The binder covers a mostly helical surface of a RelE/StbE family mRNA interferase toxin, part of a type II toxin-antitoxin system from the Parcubacteria group. Exposed hydrophobic side chains lie among charged ones on this surface, and the 89-residue minibinder meets them with its first two helices.

Target sequence: MPNKVTRIKYSPQFLRSVKKLPHHIQTKLEVREFIFKDDAFDARLDTHKLHGKDRDAWAYSIDHSYRVKFLFSDDGSVLYIKAGTHDEAY

Starting binder sequence: NKIEDSEFKVETIQAFISYAARRGKGSLEKITRLLELVFGKDKELDEEIKKLLEKIKDIAENTGDVKLFIKELKKLLKVQKKILKKLKQ

Structure prediction before any mutation:
């Protein structure tokens, strides 16, 4: 099986950031999360490790402008930290 | 923009075909709900797309026939690709 994600935890910061997203981006996020749970490294997501101050974190794309920042846990779960534009997420 | 929206729809349908093939009958209701979210906000929904979405929903709710569901998703993909091609011309 691909890199299946069995559990996603939502940080309070992530939940606050989602409420600020345009509604059409929230719809895309639902679809992208569905793909992400099935395969965290699906090519459509452009999943990549972050660098610098965020070097322990990862991101995947909702679309060309918006991303989700997250952490992998040792148990295979994922913690969502923030959603936003490139500048807002980092 | 309309091209980016259409590209997103194509990619989404492709992902759902793969997912239904792997997860089977249990995945059909969730796929149908997500399709309704993606297409339901389109003010000028193509009539053939609308008919295919109704068929897909009917299959998920009434039979759960995975092979038929995927067949209808592939038809949906074909129509959406034609729409995308016309938008790019």
């Amino acid at each position: 099986m691909p890199n299946k994600v069995t559990r996603i935890k939502y940080s309070p910061q992530f939940l606050r950031s989602v409420k600020k997203l345009p509604h059409h981006i929230q719809t895309k996020l639902e679809v992208r999360e569905f793909i992400f749970k099935d395969d965290a490294f699906d090519a459509r997501l452009d999943t990549h490790k972050l660098h610098g101050k965020d070097r322990d974190a990862w991101a995947y794309s909702i679309d060309h402008s918006y991303r989700v920042k997250f952490l992998f846990s040792d148990d295979g779960s994922v913690l969502y930290i923030k959603a936003g534009t490139h500048d807002e997420a980092y | 923009n309309k091209i980016e929206d259409s590209e997103f729809k194509v990619e989404t349908i492709q992902a759902f075909i793969s997912y239904a093939a792997r997860r089977g009958k249990g995945s059909l209701e969730k796929i149908t709900r997500l399709l309704e979210l993606v297409f339901g906000k389109d003010k000028e929904l193509d009539e053939e797309i609308k008919k295919l979405l109704e068929k897909i929903k009917d299959i998920a709710e009434n039979t759960g026939d995975v092979k038929l569901f995927i067949k209808e998703l592939k038809k949906l993909l074909k129509v959406q690709k034609k729409i995308l091609k016309k938008l790019k011309q």

All structures and outcomes below are computed rather than measured, so the effects are plausible predictions that remain unverified. Each trial alters the reference, meaning the best design so far. At the outset, binder helix 1 lies across target K28, V31, R32, F34, I35 and D38, while helix 2 meets target T27, E30 and F34.

## Trial 1: S18E and K41Q

With S18E and K41Q, predicted binding comes out far stronger than for the starting design. In helix 1, S18 has no steady partner, whereas E18 forms a salt bridge with target R44, despite lying near the acidic D42. In helix 2, K41 only grazes target T27, whereas Q41 hydrogen-bonds to H23 and T27 and rests against H24. Either change could contribute, and both enter the reference.

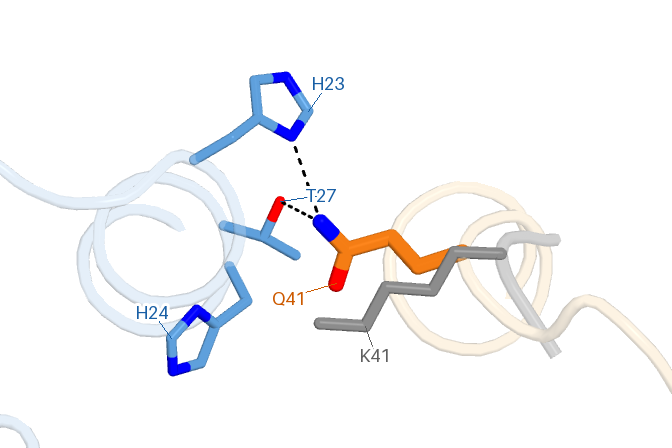
K41Q beside target H23, H24 and T27, with the old side chain gray, the new one orange and target residues blue. Each close-up shows one of several predicted models, with close polar atoms joined by dashes; the text follows the consensus of the predictions, so the two can differ.

## Trial 2: D5Y and K30L

The modelled grip of the D5Y and K30L variant is about as tight as before. In helix 1, Y5 lies against target K28, replacing the salt bridge made by D5. In helix 2, leucine meets target F34 just as lysine does. The added hydrophobic surface brings no evident net gain, and neither change is kept.

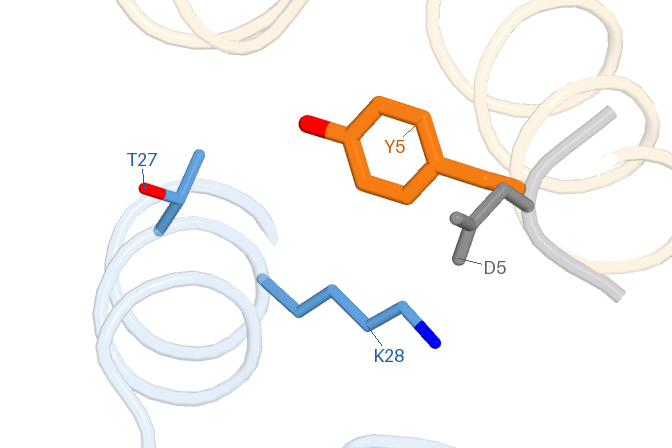
D5Y with target T27 and K28.

## Trial 3: F8E

F8E is predicted to impair binding severely. The ring of F8, in helix 1, rests on target K28, V31 and R32, whereas glutamate loses V31 and only brushes K28, R32 and I62. Although two of these neighbours are basic, the site seems to need a broad nonpolar surface more than an opposite charge. F8 stays.

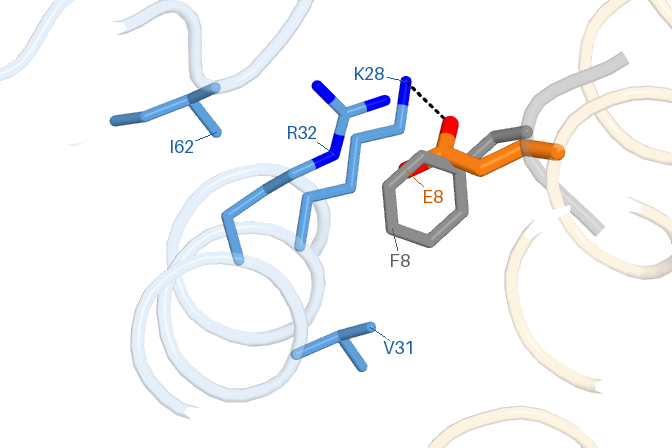
F8E among target K28, V31, R32 and I62.

## Trial 4: E18K

With E18K, computed binding is weaker than for the reference. The salt bridge to target R44 gives way to a pair of nearby positive charges. This suggests that the acid at binder position 18 is useful in its own right, and it is retained.

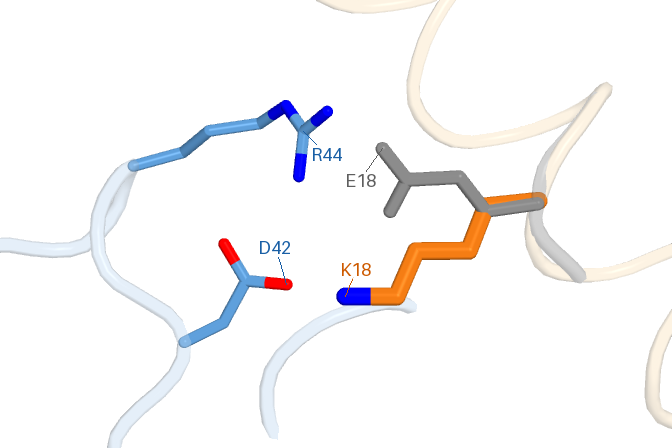
E18K near target D42 and R44.

## Trial 5: Q14Y and R22K

The Q14Y and R22K variant is expected to hold the target about as firmly as the reference. Position 14 of helix 1 only skims target R44 with either side chain. K22 loses the arginine's contact with target M1 but preserves the salt bridge to D38, so either base may serve there. The reference is unchanged.

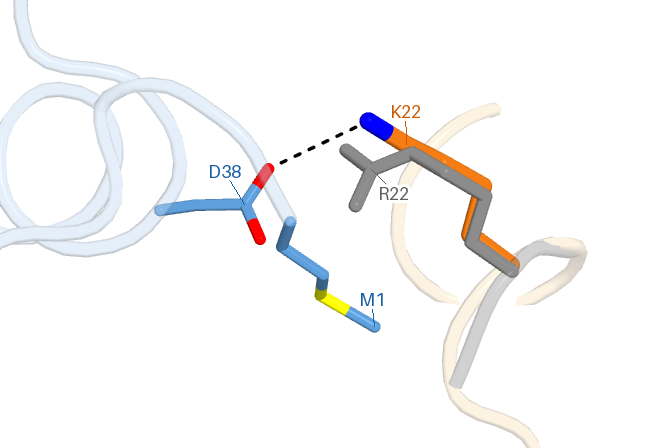
R22K with target M1 and D38.

## Trial 6: K30P

K30P improves predicted binding and is carried forward. Both lysine and proline sit against target F34, so the contacts do not explain the gain. Proline restricts the backbone and is often accommodated near the start of a helix, so it may help to set the position of helix 2.

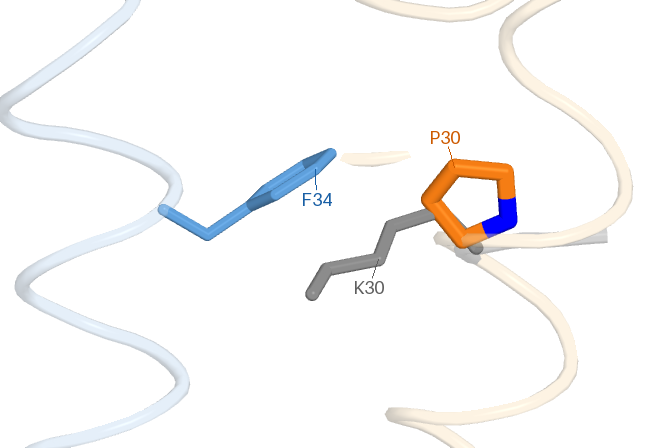
K30P beside target F34.

## Trial 7: E18Y

With E18Y, modelled binding comes out weaker than for the new reference. Tyrosine gives up the salt bridge to target R44 and finds no lasting partner. Binder Y19 gains contacts with target I35 and D42, but binder E4, D5 and P30 lose contacts. The result again points to the value of E18, which stays.

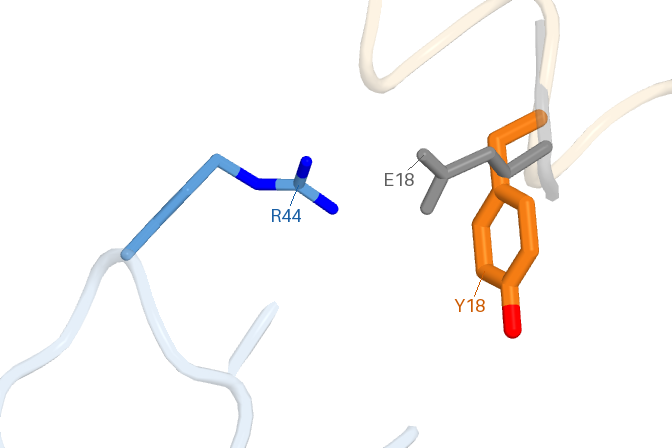
E18Y near target R44.

## Trial 8: E18K and R23G

The E18K and R23G variant has a looser predicted grip than the reference. K18 now pairs with target D42 but remains close to the positive R44. Glycine at position 23 of helix 1 removes a salt bridge to target D38, along with a possible repulsion from K4. Since E18K is unfavourable alone, the cost of R23G is uncertain. Neither is adopted.

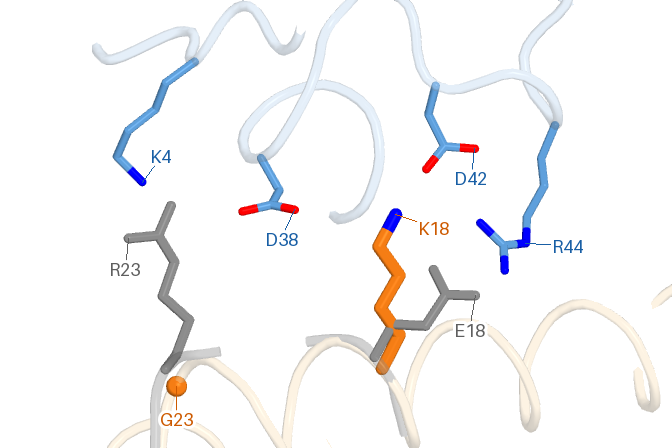
E18K and R23G with target K4, D38, D42 and R44.

## Trial 9: E11Y

E11Y is expected to weaken binding greatly. E11, in helix 1, forms a salt bridge with target R32, whereas tyrosine makes only a glancing contact with R44. The loss of that charge pair is the likely cause, and E11 is retained.

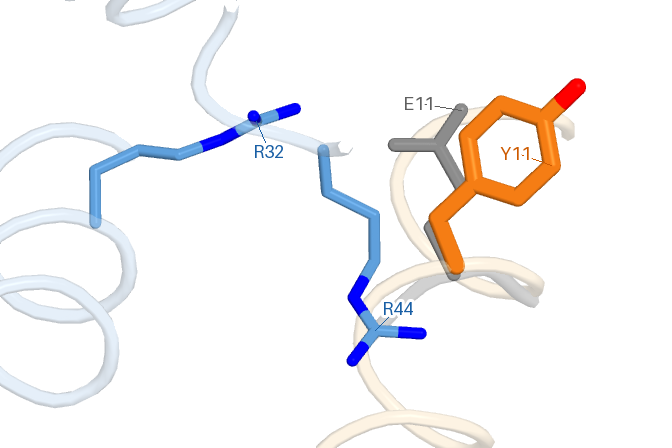
E11Y with target R32 and R44.

## Trial 10: P30F

With P30F, computed binding is far weaker than for the reference. Phenylalanine still meets target F34, but binder L34 loses its contact with target E30. Given that lysine and leucine appear tolerated here, the bulky ring may be displacing helix 2, in addition to removing any benefit of proline. P30 stays.

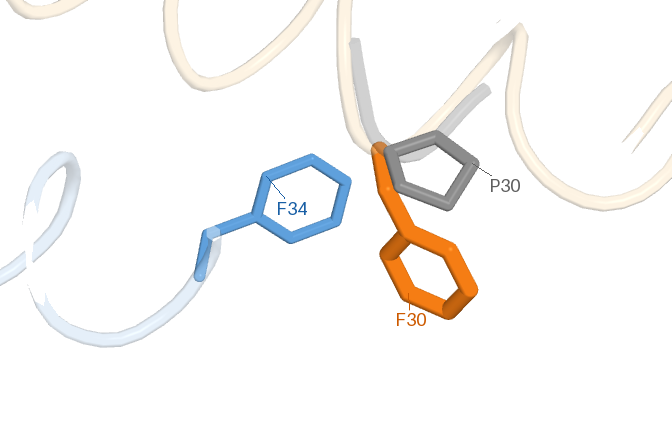
P30F beside target F34.

## Trial 11: Y19W and R22H

The Y19W and R22H variant's modelled hold is much looser than before. Tryptophan touches target F34 and D38 as tyrosine does, while the shorter, mostly neutral histidine loses the salt bridge to D38. Extra bulk at 19, lost charge at 22, or both could be responsible. The pair is set aside.

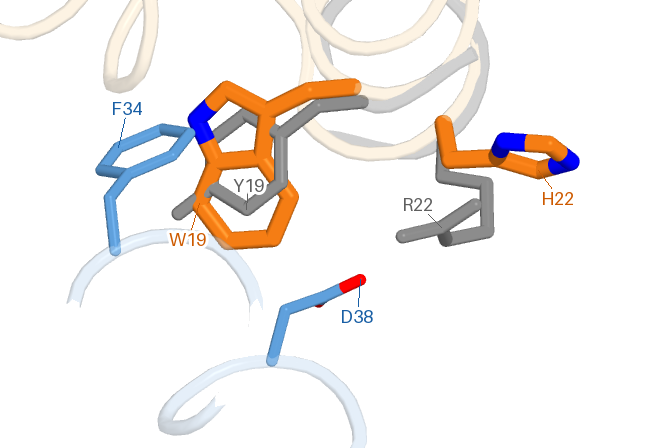
Y19W and R22H with target F34 and D38.

## Trial 12: Y19I

Y19I is predicted to improve binding greatly. Isoleucine keeps the contacts with target F34 and D38 and adds I35. Along helix 1, binder F16, R22 and R23 gain packing against target V31, D38 and K4 respectively, although E4 and D5 lose their partners. A compact, branched side chain probably lets this stretch of helix settle closer than an aromatic ring allows. This variant becomes the reference.

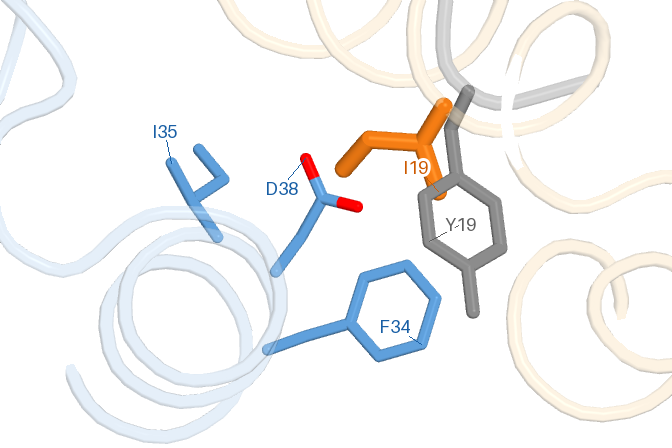
Y19I against target F34, I35 and D38.

## Trial 13: E4I

With E4I, predicted binding is about equal to that of the reference. Near the start of helix 1, glutamate only grazes target H64, and isoleucine only grazes K28. The position appears too peripheral to matter much, and the change is dropped.

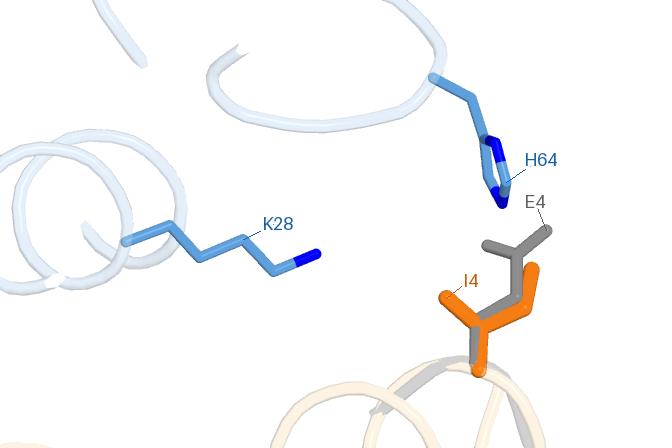
E4I with target K28 and H64.

## Trial 14: A15E

The A15E variant's computed grip is far looser than before. A15, in the middle of helix 1, fits against target I35 and R44. Glutamate keeps both contacts and even forms a salt bridge with R44, but it approaches the acidic D42, and binder R22 and R23 lose packing. A larger, charged group beside the hydrophobic I35 probably costs more than the bridge returns. A15 stays.

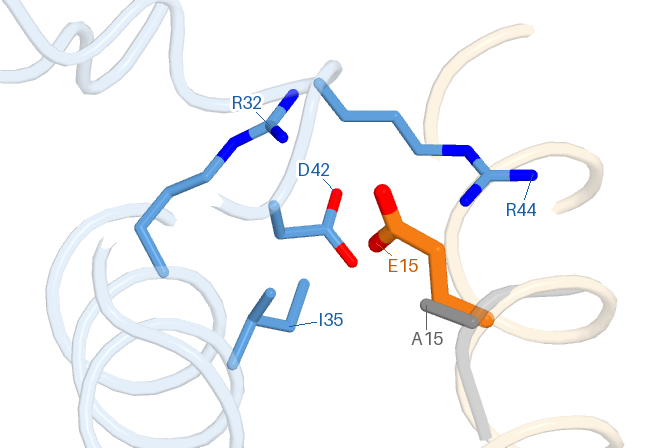
A15E among target R32, I35, D42 and R44.

## Trial 15: Q41A

Q41A makes essentially no difference to predicted binding. Alanine loses both the hydrogen bond and the packing with target T27, so these seem dispensable. By inference, S18E may account for most of the gain in trial 1, although the surrounding design now differs. The reference keeps Q41.

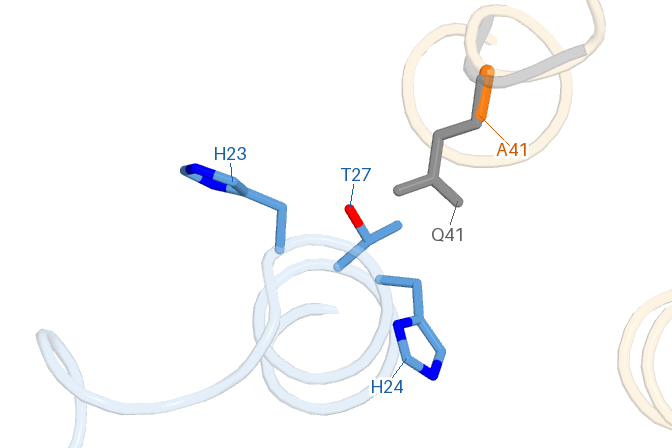
Q41A with target H23, H24 and T27.

## Trial 16: A60Y

With A60Y, modelled binding comes out roughly level with the reference. Position 60 lies in helix 3, where neither side chain makes steady contact with the target. A new contact between binder L34 and target V31 brings no evident benefit, and the change is not kept.

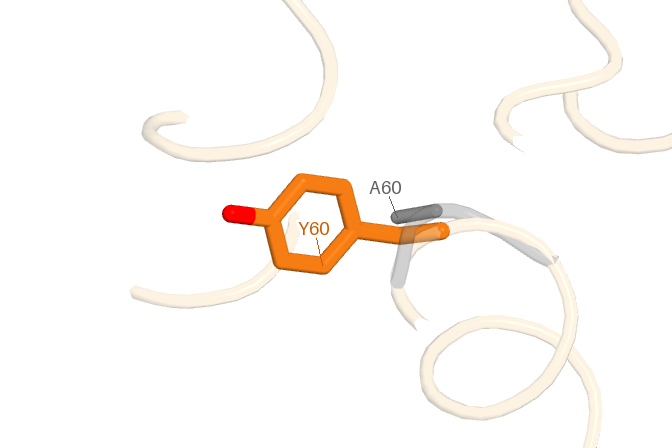
A60Y, with no target residue close enough to be drawn.

## Trial 17: A15E and R22N

The A15E and R22N variant is expected to hold the target far more loosely. E15 now forms salt bridges with both target R32 and R44 while still lying against I35, and N22 loses the arginine's hold on D38. A15E alone is already very unfavourable, so the effect of R22N cannot be separated. Both are discarded.

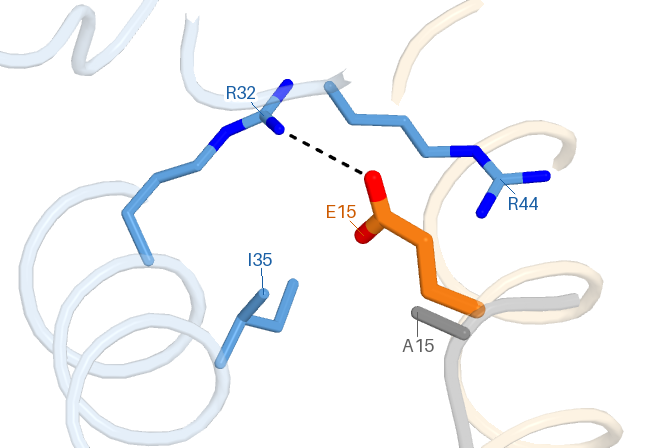
A15E with target R32, I35 and R44.

## Trial 18: F8W and I31L

F8W and I31L together leave predicted binding about the same. Tryptophan keeps target K28 and V31, reaches R32 and D63, and hydrogen-bonds to the backbone of I62. In helix 2, L31 meets target F34 as isoleucine does. Losses elsewhere, including binder T12 against target V31 and binder F16 against target F34, may offset the gains. The reference stands.

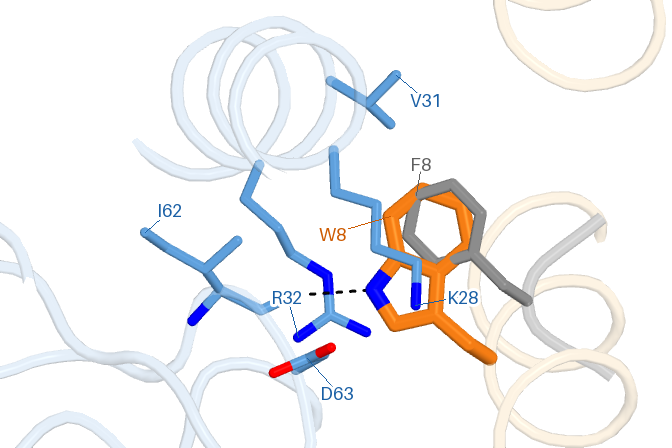
F8W among target K28, V31, R32, I62 and D63.

## Trial 19: Q41L

With Q41L, computed binding is about equal to that of the reference. Leucine gives up the hydrogen bond to target T27 but lies against both T27 and H24, while binder L37 loses its contacts with target T27 and E30. As with alanine, position 41 appears permissive, and Q41 remains.

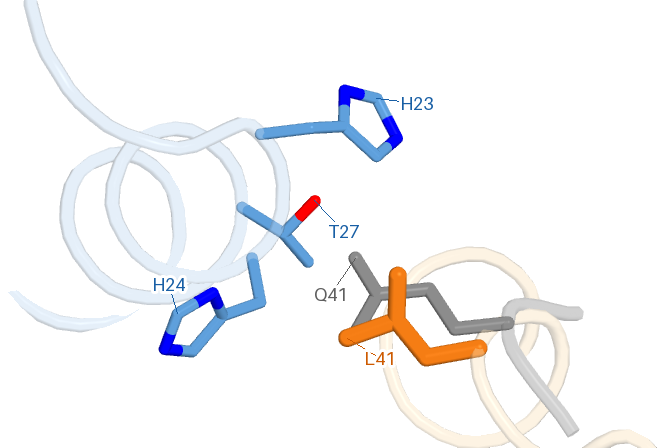
Q41L with target H23, H24 and T27.

## The resulting design

The best design overall comes from trial 12 and carries S18E, Y19I, K30P and K41Q. It is predicted to bind far better than the starting design, and its interface is modelled with confidence.

Final binder sequence: NKIEDSEFKVETIQAFIEIAARRGKGSLEPITRLLELVFGQDKELDEEIKKLLEKIKDIAENTGDVKLFIKELKKLLKVQKKILKKLKQ

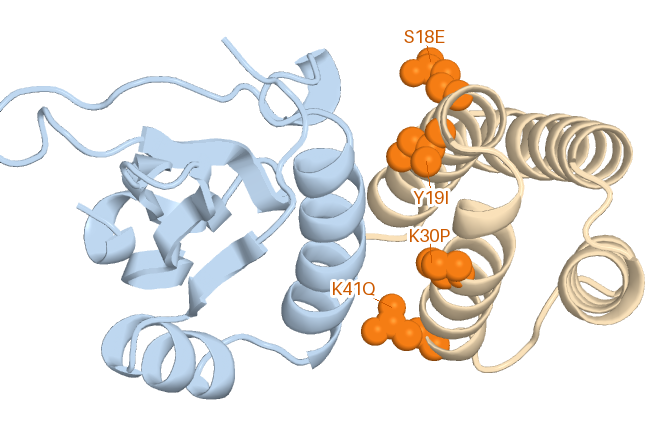
The final complex, with the target pale blue, the binder pale orange and the side chains that differ from the start as orange spheres.

The predictions favour a binder that covers target V31, F34 and I35 with closely fitted, largely nonpolar side chains. In helix 1, this means an aromatic ring at position 8, a small residue such as alanine at 15 and a compact aliphatic one at 19, with T12 and F16 completing the surface. In helix 2, proline is the best residue tried at 30, and it joins I31 and L34 around target F34.

Around this core, the predictions favour complementary charges: acids at binder positions 11 and 18 for target R32 and R44, and probably bases at 22 and 23 for target D38, although neither base is tested alone. They disfavour glutamate at binder 8 or 15, even where it adds salt bridges, large rings at 19 or 30, and the loss of either acid. Binder positions 4, 41 and 60 tolerate the changes tried, as do 5 and 14 in paired changes, and offer little predicted gain.